A glutamate on a surface helix is the landmark of this site on gluconokinase from Adhaeretor mobilis, and the starting nanobody surrounds it with polar and nonpolar side chains. Nothing here is measured: all structures and effects on binding are computed predictions.

Target sequence: MHDSDSITHMLQSRTHSQWCLFFAGVQGAGKSTVALRTGVEIGCPYVDADDYHSEAAIQLMSAGKGVDELGEQYREQWLQRVIGACRTHHLIGLNVACACSLLTKSLRAEAVLSISDLGAEARVVFLDCSKDELCRRLTARDAKGQHFARLSMLDGQLEALELPIADEESNVVVINADDRDPARVACRAWLASSQLHPFRDLD

Starting nanobody: QVQLVESGGGLVQPGGSLRLSCAASRSLDDFLLVGWYRQAPGKERESVASHFFTGSIKYADSVKGRFTISRDNAKNTVYLQMNSLKPEDTAVYYCTTLAGLLGGRSWGQGTQVTVSS

Co-folded model of the target and the binder:
């Protein structure tokens, strides 16, 4: 009777609700930097969804290709691995700051529902960058010796992108991320996410 | 807000050619992406051709070698040259732009292309 799933349910029922704050957007929007900064400022673990891509996906993206060749279900499978990483932190009472592109409405909804099923609260901050700032950041990456193939992966992201719709996605907020100071973007993200719904009281 | 007006659709015999035009209400240099999608009856809308701000151009496998996307910045117009048309190319063709994440994605009203004898 007492497998790891049973113990997991008991632990979840005995802890205060946790939150998971996703930082979403295209390559170059600052997701990883802003999510890491948020984790440092608030004192919670950072999870990077890019760490959970399969090796096949990494090879495709390094060549400037999307992941569509891996099948229709790849992005959902990838997202569930990311949710699994968040789950390990929530099980021991920790909140999470997570960088994850979440470019489509269905992926954002799946992320929110999957975290809710764990007994935690999910919110998504979609980081918007202007064309000019995105160009500047991508050019700076090239000057630092980053692969051009990663820059061309952005093309597929822009094609797939479904911008959040506030009336239809109540746990999602969009903020301007043009500010080059990631601490200020993290502060804006925190404030904007807090104004969607108050987080549940903790202690 | 971007307004997009497509033209150039019509009825054509298999093997024929059409050139679609999409006039945008603002400079094409403002967009991260300009492109063409199509939707056949009973099917989902699919990407046909995209021209990205990076200079890259991407085509669907089913049209590669037959269709060419191009643009005229002076006229704020995007074109789709469609050669060697097949009945499978029958669809409503939509022009699309992405102005920036907050600027949104815009769509034209569509133009019908019908390929039949």

Numbering runs sequentially along each chain, without an antibody scheme. The glutamate, target Glu159, forms a salt bridge with binder Lys58 and hydrogen bonds with Ser47 and Ser50. Nearby, binder Phe53 rests on target Lys131, Cys135, Leu154 and Leu158, while the CDR3 backbone reaches target Asp128. Each candidate is built from and compared with the baseline, the best design so far.

The first candidate, F52L in CDR2, is inferior by the score. The phenylalanine lies against target Asp155 and Glu159, but the leucine variant cannot be placed reliably, so its contacts are unknown.

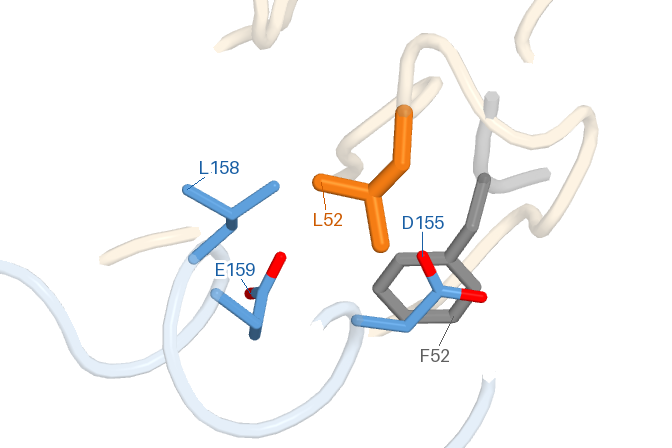
F52L beside target Asp155, Leu158 and Glu159, with the old side chain gray, the new one orange and target residues blue. These views use one predicted model apiece and draw its polar contacts as dashes; the text follows the consensus of the predictions, so the two can differ.

F53Y+S56Y, also in CDR2, scores as inferior. It adds a hydroxyl to the ring on the largely nonpolar patch around target Leu154 and replaces a small hydrogen-bond partner of Asp155 with a bulky one. Either could be costly, but no dependable complex emerges to show which.

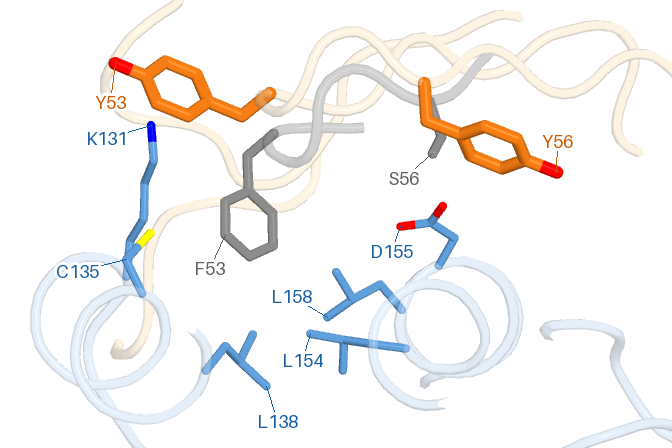
F53Y+S56Y laid onto the earlier pose, near target Lys131, Cys135, Leu154, Asp155 and Leu158.

The score also finds L33H+F52Y inferior. Binder Leu33 in CDR1 and Phe52 both lean on target Glu159, and both replacements are more polar. The variant's placement is too uncertain to explain the loss.

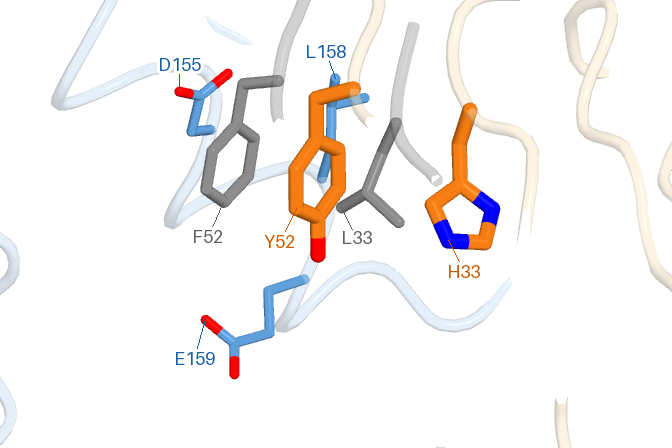
L33H+F52Y near target Asp155, Leu158 and Glu159.

I57V+L101G is far superior by the score and becomes the baseline. Binder position 57 has no lasting target contact before or after. In CDR3, Gly101 gives up leucine's packing on target Asp128, keeps the backbone hydrogen bond to it and adds one to the backbone of Cys129. Binder Leu102 settles against Asn176, while Ser50 releases Glu159. Glycine plausibly lets the loop approach more closely, though the substitutions are not tested separately.

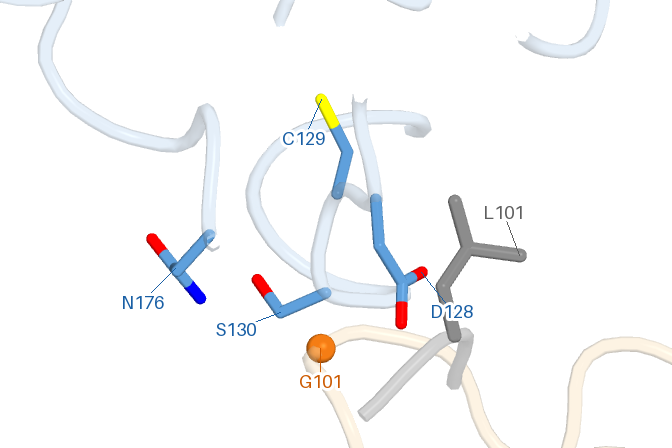
L101G near target Asp128, Cys129, Ser130 and Asn176, with the old binder laid onto the new pose.

F52L+R105V scores as superior and is carried forward. Leu52 retains contact with target Leu158 and Glu159 but leaves Asp155. In CDR3, arginine's hydrogen bond to the Leu158 backbone gives way to valine resting on target Leu163. The nanobody shifts, bringing framework Tyr37 against Leu163 and Ile165, with a hydrogen bond to the Leu163 backbone. This nonpolar contact may outweigh the loss of the Lys58 salt bridge and of hydrogen bonds from Ser47 to Glu159 and Gly101 to Asp128. Since F52L alone was inferior earlier, the gain may depend on Val105 or the altered loop.

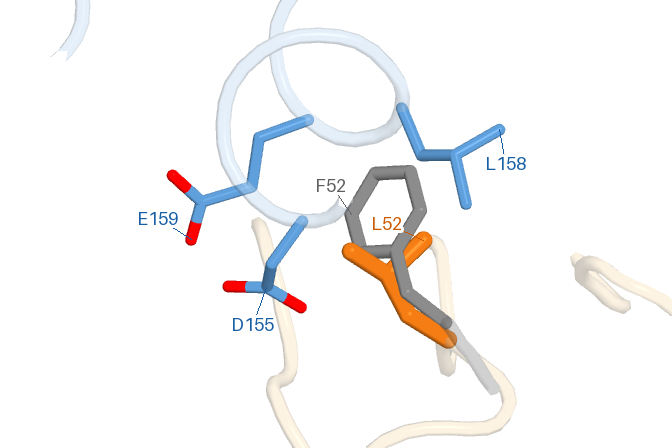
F52L near target Asp155, Leu158 and Glu159, with the old binder laid onto the new pose.

With T96P+G101F in CDR3, the design is inferior by the score. Proline touches target Leu163 as threonine does. Gly101 skims the region around Asp128, Ser130 and Asn176, whereas phenylalanine grazes only Asn176. The added bulk seems to gain nothing, and both substitutions may restrict the backbone.

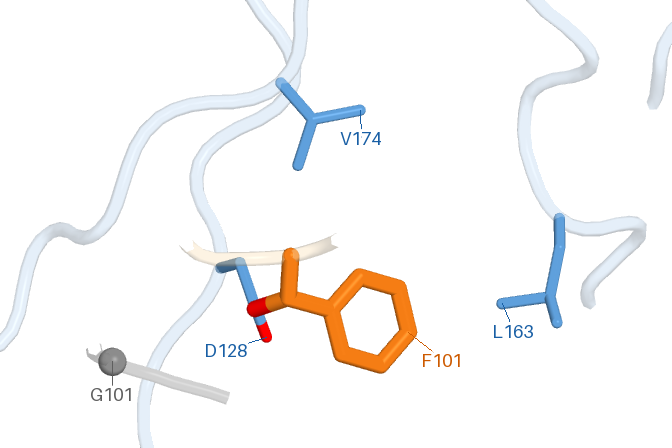
G101F near target Asp128, Leu163 and Val174, with the old binder laid onto the new pose.

K58T+A99G proves superior by the score and is adopted. Threonine preserves the packing against target Glu159. Where binder Ala99 only brushes the target, Gly99 uses its backbone to hydrogen-bond with Asp128 and the backbone of Lys131, suggesting that the loop fits better without the methyl group.

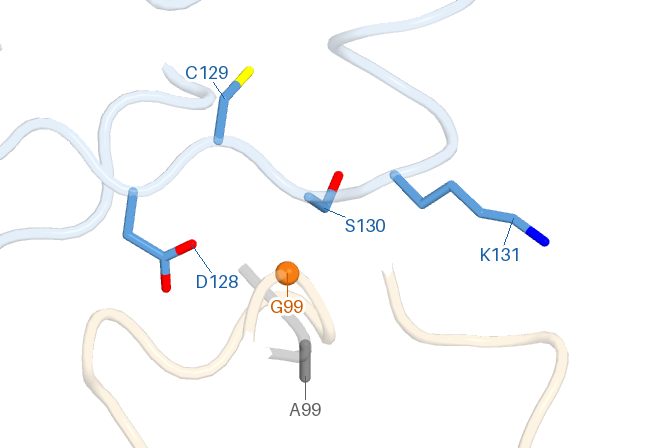
A99G beside target Asp128, Cys129, Ser130 and Lys131.

The reversion T58K is superior by the score and sets a new baseline. The long lysine still lies along target Glu159 and also donates hydrogen bonds to the backbones of Glu159 and Leu161. Binder Gly101 gains a backbone bond to Asn176. With lysine restored, the preceding gain can be assigned to A99G.

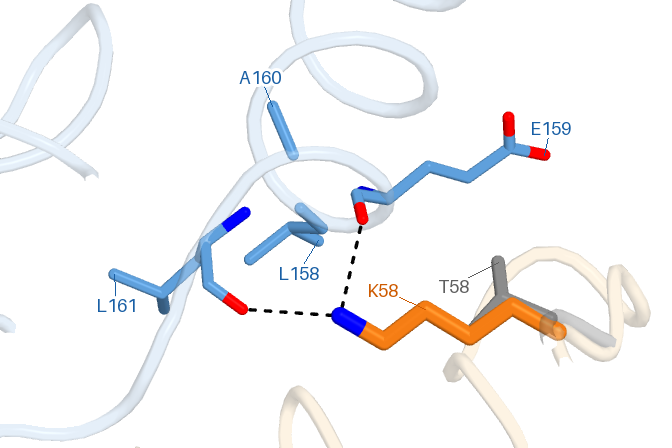
T58K beside target Leu158, Glu159, Ala160 and Leu161.

In CDR1, L32D+L33I scores as far inferior. Binder Leu32 nestles against target Lys131 and Leu134, while Leu33 hardly reaches Leu158 and Leu163. The variant has no trustworthy placement. A carboxylate beside Leu134 could be expensive to desolvate, but the isoleucine may also contribute.

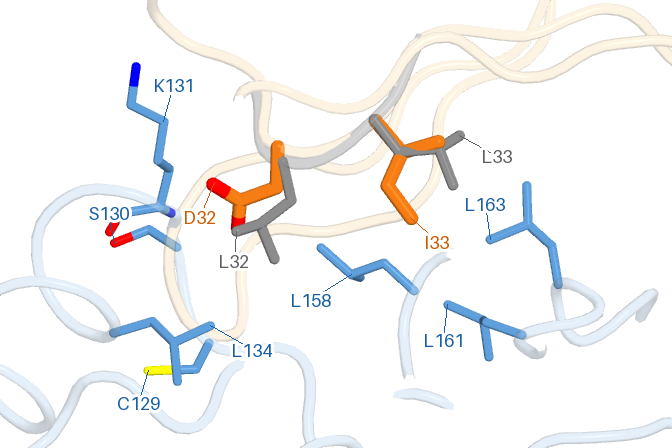
L32D+L33I laid onto the earlier pose, near target Lys131, Leu134, Leu158 and Leu163.

T54Y+G103H is inferior by the score. In CDR2, Tyr54 still touches target Asp155 but lacks threonine's hydrogen bond to it. In CDR3, His103 loses glycine's backbone bond to Asp128. Each carboxylate thus forfeits a donor, which new contact between binder Trp107 and Leu163 apparently cannot offset.

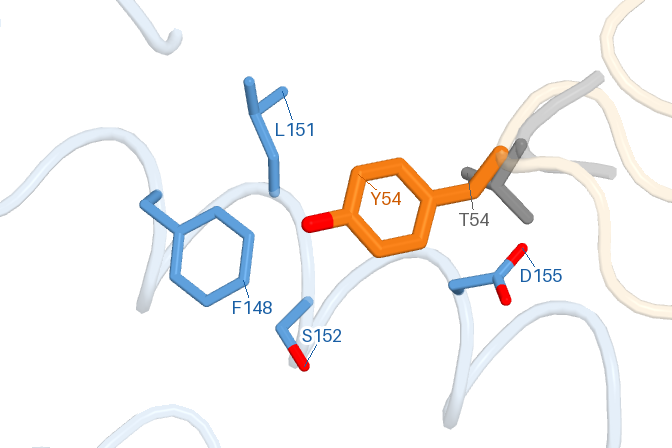
T54Y near target Phe148, Leu151, Ser152 and Asp155.

The single CDR1 substitution F31Q yields an inferior score. Both side chains merely graze target Lys131, so local contacts do not explain it. Elsewhere, binder Gly103 loses its bond to Asp128, while Val105 gains contact with Val174 and Trp107 with Leu163.

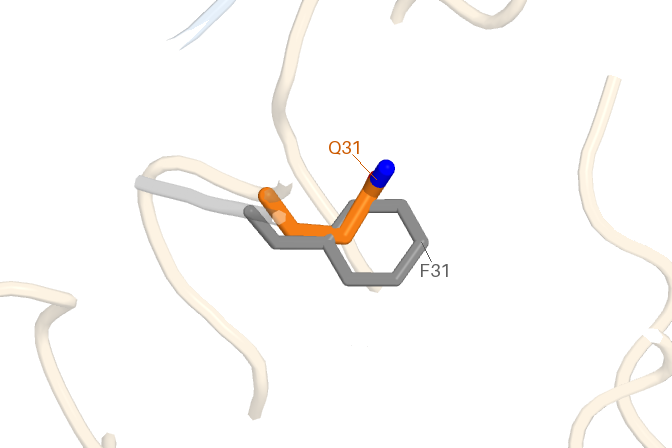
F31Q, with no target residue close enough to be drawn.

K58Y+G101S is far inferior by the score. Tyrosine stays against target Glu159 and hydrogen-bonds to Asp155, which binder Leu52 now also touches, but lysine's bonds to the target backbone disappear. Ser101 only brushes Ser130 and lacks the bond to Asn176, and Gly103 releases Asp128. Disrupting both regions together may explain the size of the loss.

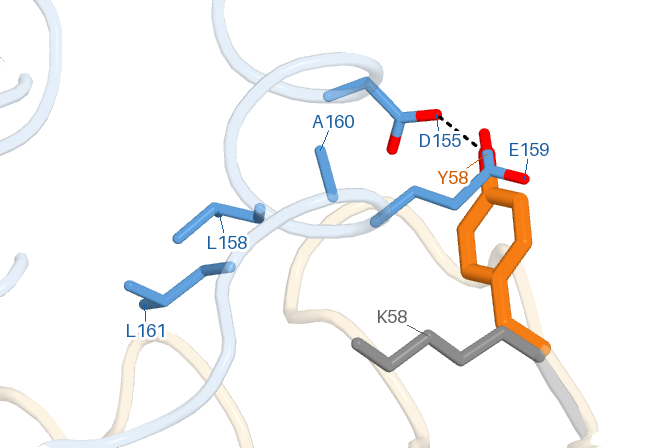
K58Y near target Asp155, Leu158, Glu159, Ala160 and Leu161.

The score rates K58S+V105R far inferior. Serine hydrogen-bonds to target Glu159 but misses Leu161, and arginine makes only glancing contact around Leu163. The nanobody shifts, and Tyr37 loses its hold on Leu163 and Ile165. Binder Leu52 gains contact with Asp155, and Leu98 with Leu158 and Leu161, evidently without compensating. The pattern suggests that Val105 helps seat Tyr37.

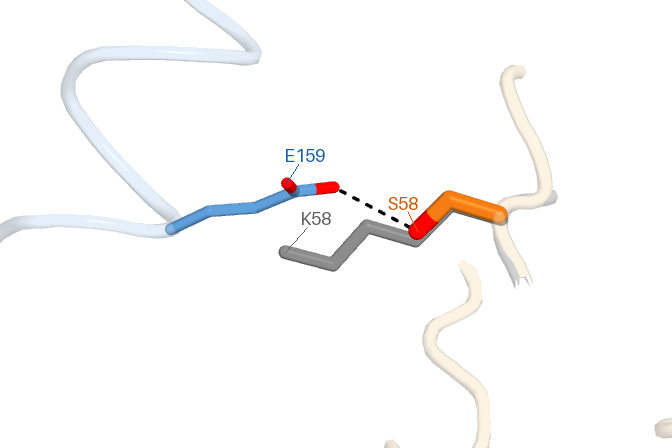
K58S beside target Glu159, with the old binder laid onto the new pose.

D30E+V105M scores as inferior. Either acid at CDR1 position 30 scarcely reaches target Lys131, and methionine keeps the Leu163 contact while adding Pro164. These contacts offer no clear reason for the decline.

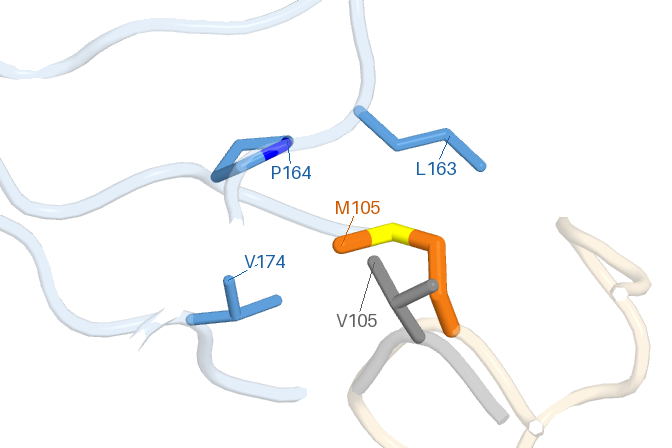
V105M near target Leu163, Pro164 and Val174.

F53V+K58W is inferior by the score. Val53 keeps most of the ring's partners but loses target Cys135, and Trp58 lies on Glu159 without lysine's hydrogen bonds. Binder residues 52 to 54 gain contacts with Asp155, and Trp107 with Leu163, but Tyr37 leaves Ile165 and Gly103 releases Asp128. Either substitution could be responsible.

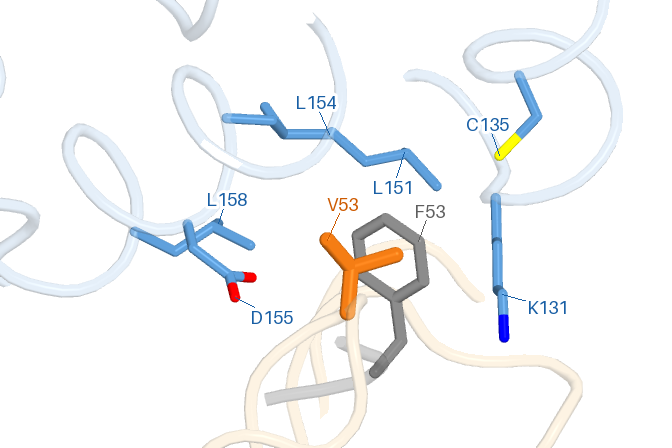
F53V among target Lys131, Cys135, Leu151, Leu154, Asp155 and Leu158.

The best design is the baseline reached with T58K. It differs from the start by F52L+I57V+A99G+L101G+R105V, is far superior to it by the score and has a confidently predicted interface.

Final sequence: QVQLVESGGGLVQPGGSLRLSCAASRSLDDFLLVGWYRQAPGKERESVASHLFTGSVKYADSVKGRFTISRDNAKNTVYLQMNSLKPEDTAVYYCTTLGGGLGGVSWGQGTQVTVSS

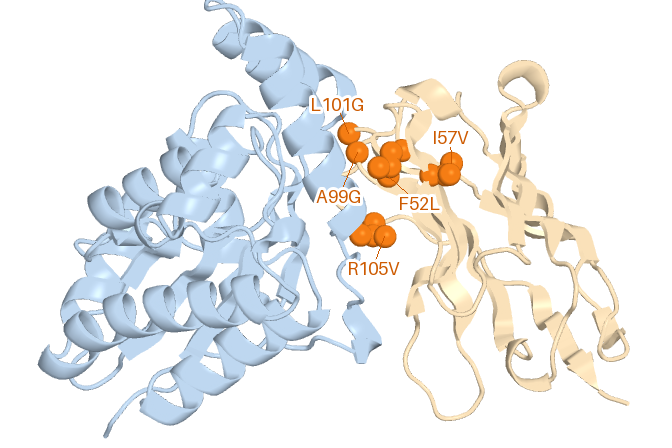
The final complex, with the target pale blue, the binder pale orange and side chains that differ from the start as orange spheres.

The predictions favor a binder that offers backbone to target Asp128, Lys131 and Asn176, here through glycines at CDR3 positions 99, 101, 103 and 104. At target Glu159 and Leu161 they favor Lys58, a long donor that reaches the backbone carbonyls. Target Asp155 suits the small hydroxyl-bearing Thr54 and Ser56.

The favored nonpolar contacts place binder Leu32 on target Leu134, Phe53 between Cys135, Leu154 and Leu158, and Leu52 beside Leu158. Compact Val105 joins Tyr37, Thr96, Leu98 and Trp107 in covering the patch formed by target Leu163 and Ile165.

The predictions discourage replacing Lys58 or putting glutamine at 31. Less certainly, because the evidence comes from paired substitutions, they also discourage side chains at 101 and 103, a charge at 32, aromatic rings at 54 and 56, and long residues at 105.